The target is a bacterial transcriptional regulator. Its site spans a helical face and the neighbouring loops and strand, and the binder is an antibody Fv. Every structure and binding outcome here comes from computation, not experiment.

Target: MPEITRFYGIVIKMYFGDHLPPHFHAIYGEYVGMFNINTLEMIEGDLPKRAREMIIEWASKYQNELLDIWESQKFIRLPGLE

Starting antibody: VH: EVQLVESGGGLVQPGGSLRLSCAASGFNFSEYAMNWVRQAPGKGLEWVSWIDALINLTYYADSVKGRFTISRDNAKNSLSLQMNSLRDEDTAVYYCARLFNTKEGYGLDVWGQGTTVTVSS VL: DIQMTQSPSSVSASVGDRVTITCRASQGIYNSFAWYQQKPGKAPKFLIYAYDILQSGVPSRFSGSGSGTDFTLTISSLQPEDFATYYCLQHTRGRVTFGGGTKVEIK

Predicted complex (target, then binder):
């Protein structure tokens, strides 16, 4: 499962699905959330509020890159949250 | 019942300002991204702006960027649009709309009835 | 920026006719596509999302199809209450774009 980046104990991974909107998964310990790349909202799962805030901040900076990875289905790593 | 109600529309001269409000009820407002969409007389729908539910991340159409400011107050279940430097082309019915978002897809699923802004010299 | 080209701009049809409306995106728009119905003087009504999933309460005569850049709304048997303007919508890269609309008029 390709890891896109990690920061502050959060791991960002992408799975190339068939019918789902462009999305990524964020893993934080035992918590897992699925995020829509276009809306930057958690659409499934459970994550602490502070982790969700950091994920949305990070994803807003790299939204175009995430969509490019999704479209090309070619894994690349991205920078973490500063 | 899920409901959105816009207010604050009116007649204003070019260069003026108005603040629109949208009152939400019947759902947990703090969990939803919210949108403004407008429709000029006899024209199609034009997206204006949206704001996310969590960190107040905002997006604007190029036609309004720098002049309009979207904001929300989750304690009051309200969405706002501050409109400055108004122009004739800003004349429209302004709708607030809720983002429907699931893993299967998304769209604007709940709309208010709209409030009319008329910018006229 | 993604542009949505909707066609036709209007159509005249009789009750019972099959009506087809199309939208074309200027670039690929995965599942981030929806259809709306708007009657005169009313707010738009959410009809279809993910290009082919009907919103709850939408009659089965409505259907959506498409992929990539080309999307279709079909009304299999037009009813008098279907007289309206139809808009497509996309959400991509944090920006929302509507098509220009298709007005369906009863002949």
């Amino acid at each position: 499962m390709p890891e896109i980046t990690r920061f502050y104990g959060i791991v960002i991974k992408m799975y190339f699905g068939d019918h789902l909107p462009p999305h990524f998964h964020a893993i934080y310990g035992e918590y897992v959330g699925m995020f829509n790349i276009n809306t930057l909202e958690m659409i499934e799962g459970d994550l602490p509020k502070r982790a969700r805030e950091m994920i949305i901040e990070w994803a807003s900076k790299y939204q175009n890159e995430l969509l490019d990875i999704w479209e090309s289905q070619k894994f690349i790593r991205l920078p973490g949250l500063e | 019942e899920v409901q959105l109600v816009e207010s604050g529309g009116g007649l204003v001269q070019p260069g003026g300002s108005l603040r629109l409000s949208c009152a939400a009820s019947g759902f947990n407002f703090s969990e939803y991204a919210m949108n403004w969409v407008r429709q000029a007389p006899g024209k199609g729908l034009e997206w204006v702006s949206w704001i996310d539910a969590l960190i107040n991340l905002t997006y604007y159409a190029d036609s309004v960027k720098g002049r309009f400011t979207i904001s929300r107050d989750n304690a009051k279940n309200s969405l706002s649009l501050q409109m400055n430097s108004l122009r004739d082309e800003d004349t429209a019915v302004y709708y607030c709309a809720r983002l429907f978002n699931t893993k299967e897809g998304y769209g604007l699923d709940v709309w208010g009835q709209g409030t009319t802004v008329t910018v006229s010299s | 920026d993604i542009q949505m080209t909707q066609s036709p701009s209007s159509v005249s049809a009789s009750v019972g006719d099959r009506v087809t409306i199309t939208c074309r995106a200027s670039q690929g728009i995965y599942n981030s596509f929806a259809w709306y119905q708007q009657k005169p003087g009313k707010a738009p009504k959410f009809l279809i999302y993910a290009y082919d999933i009907l919103q709850s309460g939408v009659p089965s005569r409505f259907s959506g199809s498409g992929s990539g850049t080309d999307f279709t709304l079909t009304i299999s048997s037009l009813q008098p209450e279907d007289f309206a303007t139809y808009y497509c919508l996309q959400h991509t890269r944090g920006r929302v774009t509507f098509g220009g609309g298709t007005k369906v008029e009863i002949k």

Numbering runs sequentially along each chain. Each variant is built from, and compared with, the best design so far, called the parent sequence.

Do heavy Leu54Lys, Asn101Asp and Thr102Asp with light Tyr51Phe leave predicted binding better or worse? Far worse. In the parent, heavy Leu54 rests against target Lys49, Arg52, Glu53 and Ile56, while heavy Asn101 hydrogen-bonds to target Thr39 and Glu41. The variant has no reliable pose, but both positions would plausibly bring like charges together.

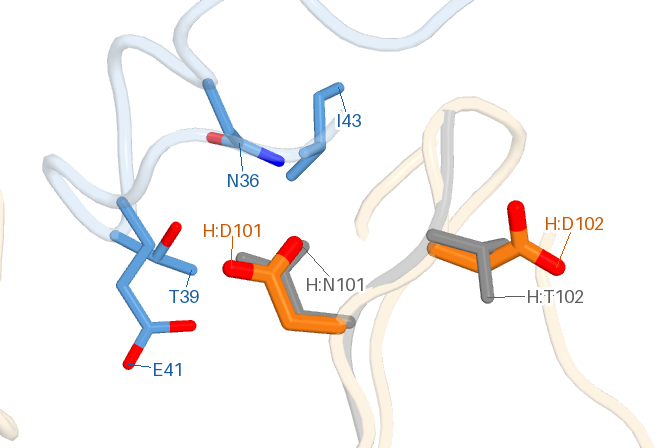
Heavy Asn101Asp and Thr102Asp laid onto the parent's pose near target Thr39 and Glu41, with old side chains gray, new ones orange and target residues blue. In every panel, a dashed line is a polar contact in that particular model; the discussion ignores those that don't recur across predictions.

Is the variant with heavy Leu99Asn and Lys103Tyr plus light Thr92Leu and Arg93Ser an improvement? No, it's a large predicted step backward. Its placement is uncertain, but it removes the charges behind salt bridges from heavy Lys103 to target Glu44 and light Arg93 to target Asp68, a likely cost.

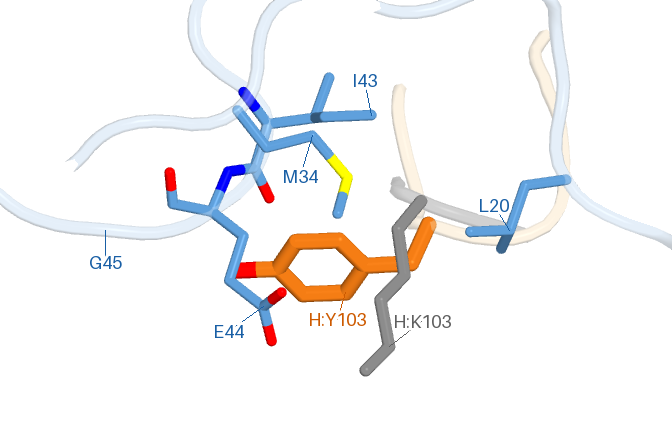
Heavy Lys103Tyr laid onto the parent's pose near target Met34, Ile43 and Glu44.

What do heavy Asn101Phe and Thr102Ser do to predicted affinity? They lower it. No dependable pose emerges, though a phenylalanine ring cannot replace asparagine's hydrogen bonds to target Thr39 and Glu41.

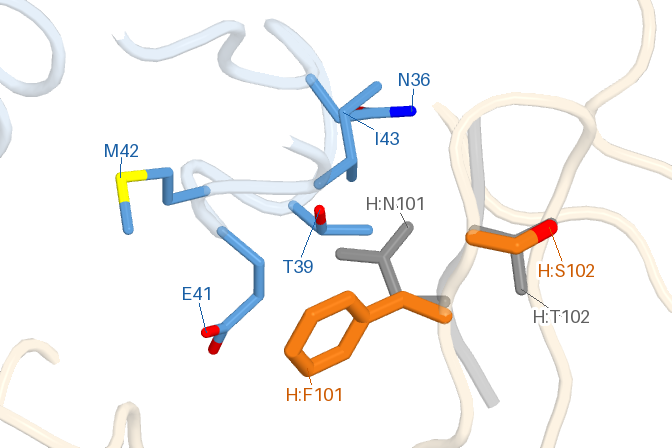
Heavy Asn101Phe and Thr102Ser beside target Thr39, Glu41 and Ile43.

Do heavy Ser30Asp and Asn101Thr make modelled binding better or worse? Better, and both swaps carry forward. Heavy Thr101 keeps the hydrogen bond to target Glu41 and packs against Glu41 and Ile43, suggesting that a hydroxyl paired with a methyl suits this partly polar, partly greasy spot. Heavy position 30 makes no lasting contact before or after, but neither swap is tested alone.

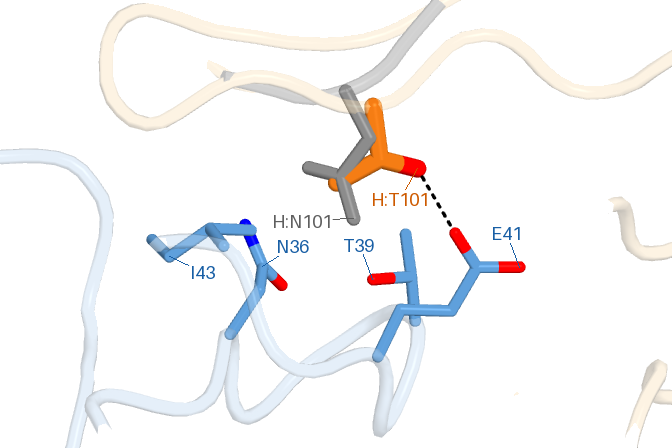
Heavy Asn101Thr among target Asn36, Thr39, Glu41 and Ile43.

Does combining heavy Tyr59His and Tyr106Phe with light Tyr30Glu and Ser32Thr improve on the new parent sequence? No, it's a predicted setback. Hydrogen bonds disappear from heavy position 59 to target Gln63, and from heavy 106 and light 32 to target Asn38. Light Glu30 also only grazes target Pro22 and Trp70, where the tyrosine packs.

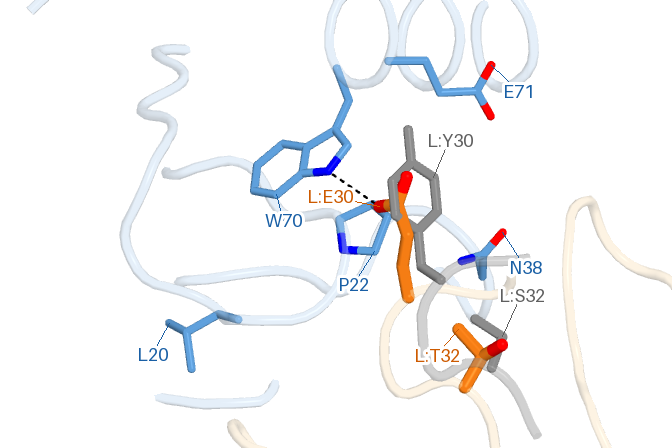
Light Tyr30Glu and Ser32Thr near target Pro22, Asn38 and Trp70.

How do heavy Thr102Trp and Lys103Arg affect computed affinity? They leave it about unchanged, so the parent stays. Arginine preserves lysine's salt bridge to target Glu44, and tryptophan, like the threonine it replaces, hardly reaches target Ile43.

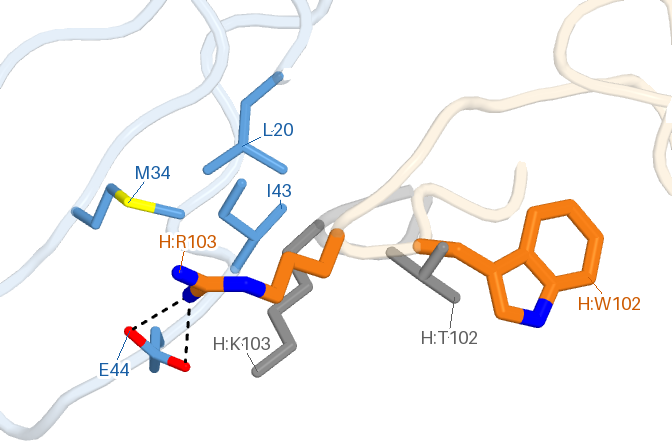
Heavy Lys103Arg and Thr102Trp near target Met34, Ile43 and Glu44.

Is binding expected to be better or worse with heavy Lys103Leu and light Gly94Asp? Worse. Leucine packs against target Leu20, Met34 and Glu44 but gives up the salt bridge, hinting that packing cannot replace charge here. Light Asp94 finds no stable partner.

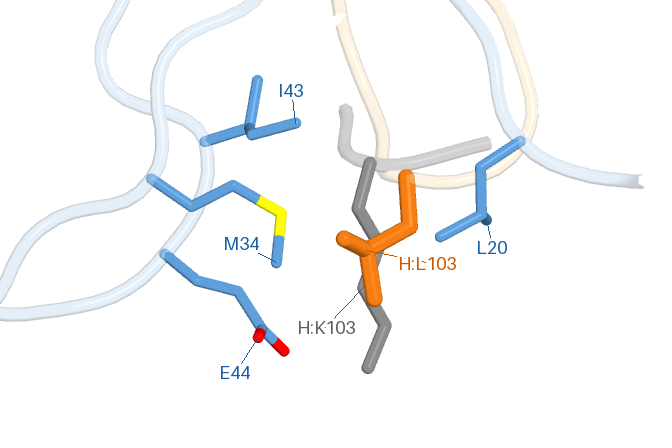
Heavy Lys103Leu beside target Leu20, Met34 and Glu44.

Is the heavy Asp52Lys, light Ser32Tyr variant an improvement? No, the prediction is a step backward. Heavy Lys52 gains a salt bridge to target Glu41, and light Tyr32 trades a hydrogen bond with target Asn38 for one with Trp70. However, heavy Leu54 and light Tyr30 lose some packing, so the larger side chains may unsettle their neighbours.

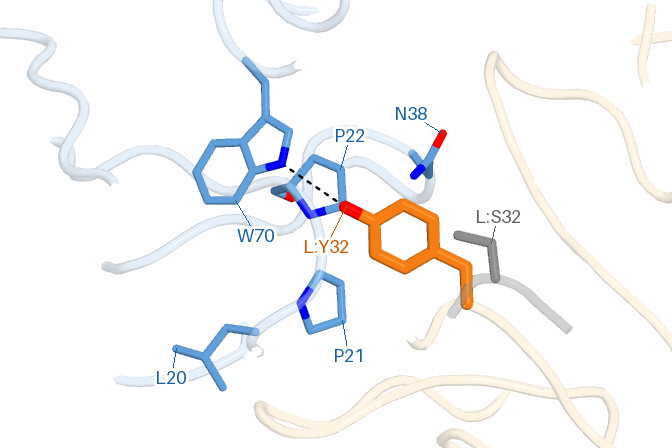
Light Ser32Tyr near target Pro21, Pro22, Asn38 and Trp70.

What happens to predicted affinity with heavy Asp52Trp and Thr101Ser? It falls. The pose is unresolved, but serine lacks the methyl that may help threonine pack against target Ile43, and tryptophan could be too bulky near target Ile56.

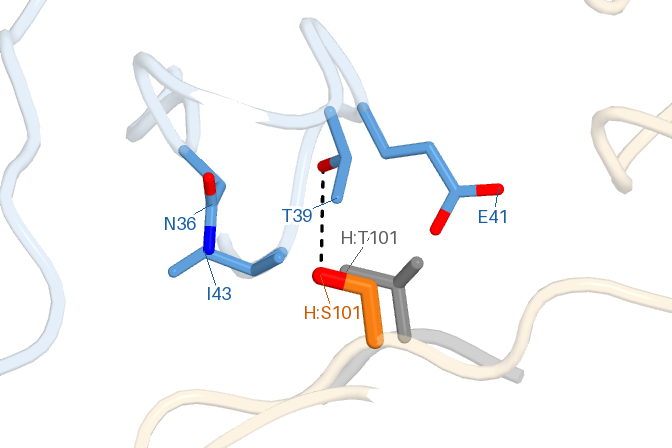
Heavy Thr101Ser beside target Thr39, Glu41 and Ile43.

Do heavy Leu99Trp and light Gly94Glu leave modelled binding better or worse? Far worse. In the parent, heavy Leu99 sits against target Thr39, and light Gly94 skims target Asn38 and Gln63. Both swaps add bulk, though without a trustworthy pose crowding is only a guess.

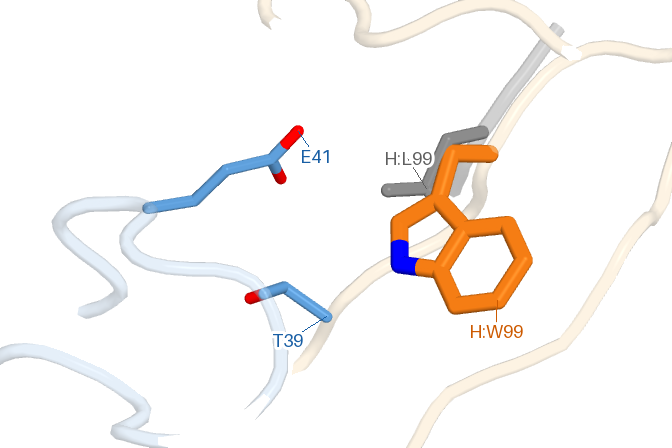
Heavy Leu99Trp near target Thr39 and Glu41.

Does the heavy Lys103Arg, Glu104Ile variant improve on the parent sequence? No, it loses ground in the prediction. The salt bridge to target Glu44 survives, and heavy position 104 remains at the fringe, near target Pro21. Arginine's earlier tolerance casts suspicion on isoleucine, but the contacts don't explain the loss.

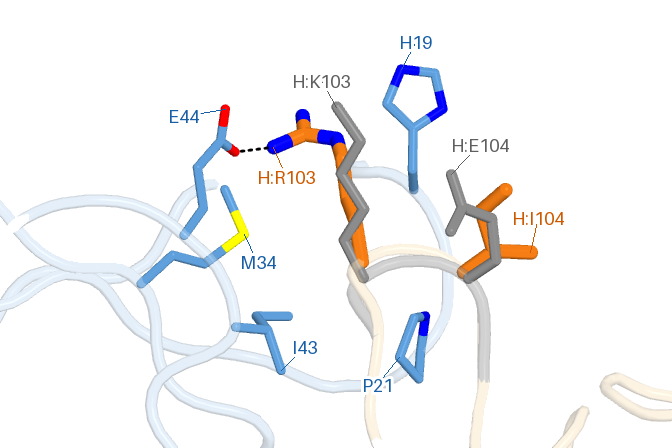
Heavy Lys103Arg and Glu104Ile near target Pro21, Met34 and Glu44.

What do heavy Ile55Gly, Thr101His and Tyr106Asn with light Gly94Arg do to computed affinity? They lower it sharply. The complex cannot be placed with confidence. Glycine removes the side chain lying against target Glu53, Ile56 and Glu57, while the other heavy swaps may disrupt hydrogen bonds to target Glu41 and Asn38.

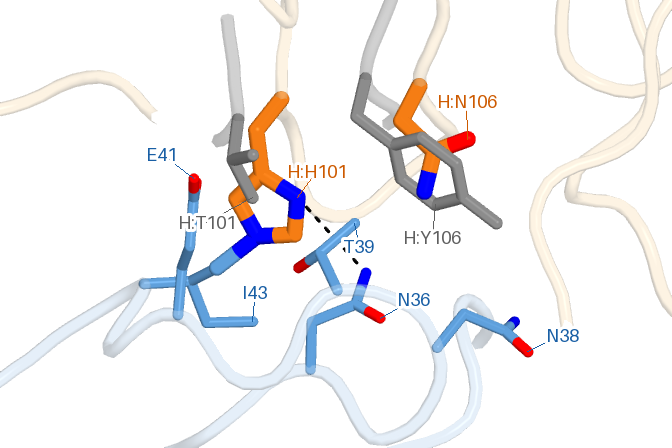
Heavy Thr101His and Tyr106Asn near target Asn38, Thr39 and Glu41.

Is predicted binding better or worse with heavy Lys103Tyr and Tyr106Thr? Worse. Heavy Tyr103 touches target Leu20 but forms no salt bridge with Glu44. The shorter heavy Thr106 still reaches target Thr39, yet loses the packing against Asn36 and the hydrogen bond to Asn38.

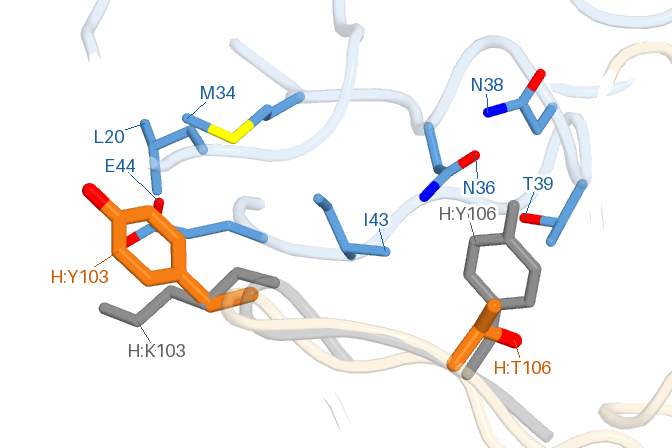
Heavy Lys103Tyr and Tyr106Thr near target Leu20, Asn38, Thr39 and Glu44.

Is the variant with heavy Tyr32Val, Leu54Gly and Lys103Glu plus light Ser32Asp an improvement? No, it's a large modelled step backward. No convincing pose is found, so the parent's contacts are the only guide. Glycine strips away heavy Leu54's packing on the target helix, and heavy Glu103 would face target Glu44, probably turning a salt bridge into repulsion.

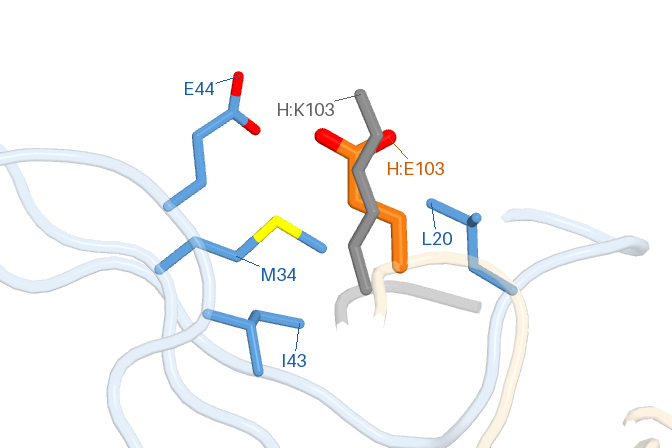
Heavy Lys103Glu near target Met34, Ile43 and Glu44.

What does heavy Ile55Gly, together with light Ser32Asn, His91Tyr and Thr92Ser, do to predicted affinity? The combination lowers it. Heavy position 55 lets go of the target helix. Light Tyr91 packs against target Asn38 instead of Thr39, but light positions 32 and 92 now only brush that asparagine, losing a hydrogen bond and a packing contact respectively.

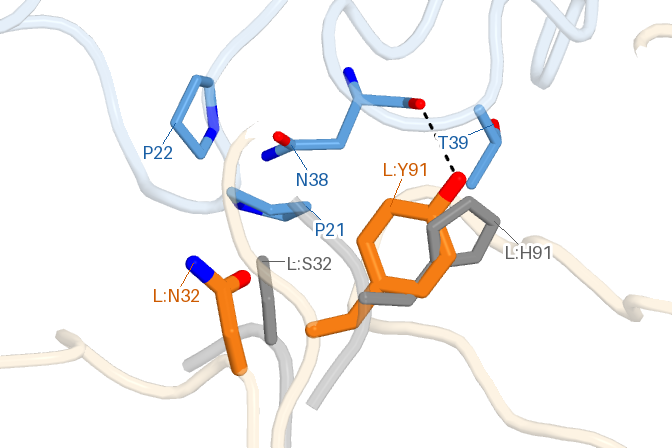
Light His91Tyr and Ser32Asn near target Pro21, Pro22, Asn38 and Thr39.

Do heavy Leu99Asp and Glu104Lys leave computed binding better or worse? Better, and both swaps enter the parent sequence. The contacts don't explain why. Heavy Asp99 trades leucine's packing on target Thr39 for a place beside target Glu41, a like charge that should repel it. Heavy Lys104 only skims target Pro21, as the glutamate does. Its positive charge might suit the acidic patch around target Glu41 and Glu44 from a distance, but the two swaps cannot be separated here.

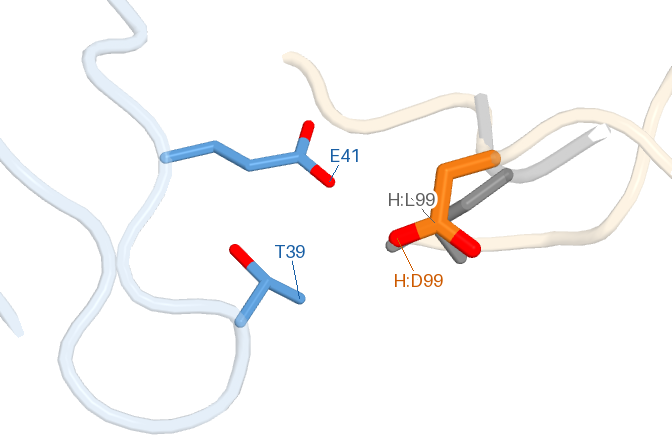
Heavy Leu99Asp beside target Thr39 and Glu41.

Is the heavy Glu31Asp, Leu57Thr variant an improvement over this parent? No, it's a large predicted setback. Heavy position 31 has no lasting partner with either acid. The shorter heavy Thr57 scarcely reaches target Ser60, where leucine packs, and light Tyr30 loses its contact with target Glu71. These changes seem too small to account for so large a drop.

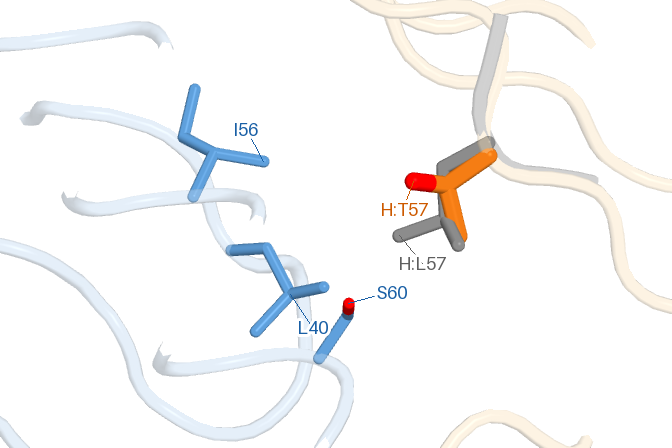
Heavy Leu57Thr near target Leu40, Ile56 and Ser60.

What do heavy Glu31Asp, Asp52Val, Leu57Thr and Asp99Leu do to predicted affinity? They raise it greatly, and all four are kept. Heavy Val52 packs against target Ile56, a hydrophobic side chain that aspartate only grazes. Restoring heavy Leu99 removes the like charge beside target Glu41 and recovers the packing on Thr39. Heavy Asp31 now forms a salt bridge with target Arg52, and heavy Asp30 forms one with target Lys49. Heavy Ala33 adds a backbone hydrogen bond to target Glu41 and heavy Trp50 meets target Thr39, although heavy Tyr59 loses its hydrogen bond to target Gln63.

Heavy Thr57 still hardly reaches target Ser60. Since heavy Glu31Asp and Leu57Thr fare so poorly as a pair, the turnaround depends on adding Asp52Val, Asp99Leu or both. Perhaps shedding those acids lets the heavy chain settle more snugly against the target.

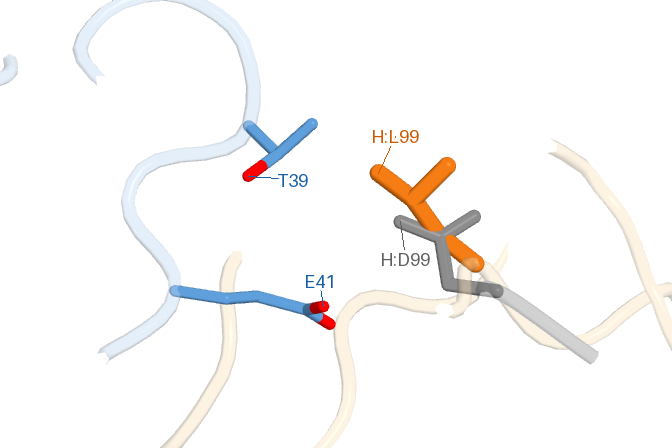
Heavy Asp99Leu beside target Thr39 and Glu41.

This last variant is the best design overall, with a confidently modelled interface and far better predicted binding than the starting antibody. It carries heavy Ser30Asp, Glu31Asp, Asp52Val, Leu57Thr, Asn101Thr and Glu104Lys. Heavy position 99 is back to leucine, and the light chain is unchanged.

Final antibody: VH: EVQLVESGGGLVQPGGSLRLSCAASGFNFDDYAMNWVRQAPGKGLEWVSWIVALINTTYYADSVKGRFTISRDNAKNSLSLQMNSLRDEDTAVYYCARLFTTKKGYGLDVWGQGTTVTVSS VL: DIQMTQSPSSVSASVGDRVTITCRASQGIYNSFAWYQQKPGKAPKFLIYAYDILQSGVPSRFSGSGSGTDFTLTISSLQPEDFATYYCLQHTRGRVTFGGGTKVEIK

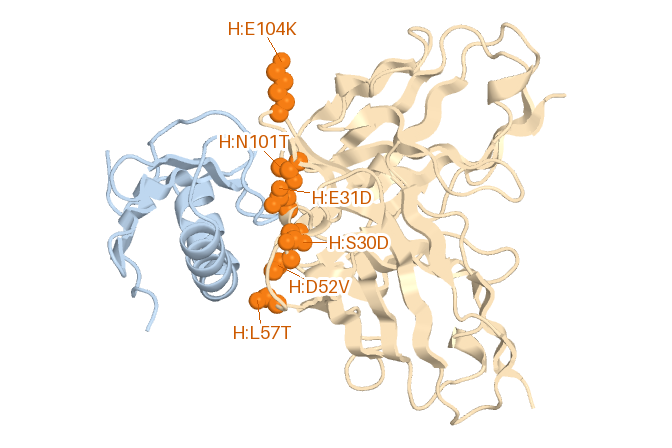
The whole final complex, with the target pale blue, the antibody pale orange and the side chains that differ from the start shown as orange spheres.

So what does this target want from a binder? Along the helix around target Ile56, the predictions favor branched hydrophobic side chains: valine at heavy 52, leucine at heavy 54 and isoleucine at heavy 55. Next to them, aspartates at heavy 30 and 31 can pair with target Lys49 and Arg52, though those bridges appear only in the final combination.

Across target Asn36 to Glu44, the favored design mixes packing with polar contacts. Leucine at heavy 99 covers target Thr39, threonine at heavy 101 bonds to target Glu41 while touching Ile43, and tyrosine at heavy 106 reaches target Asn38. Heavy 103 does best with a positive charge facing target Glu44. On the light chain, the best design keeps Tyr30 and Asn31 against target Leu20, Thr92 against target Asn38, Arg93 paired with target Asp68 and Glu71, and a glycine at 94.

The predictions disfavor variants with glycine at heavy 54 or 55, aromatic rings at heavy 52, 99 or 101, a neutral or acidic side chain at heavy 103, a replacement for heavy Tyr106, or a charge at light 94. Every swap is tested alongside others, so these are patterns across combinations, and the same swap can fare very differently when its neighbours change.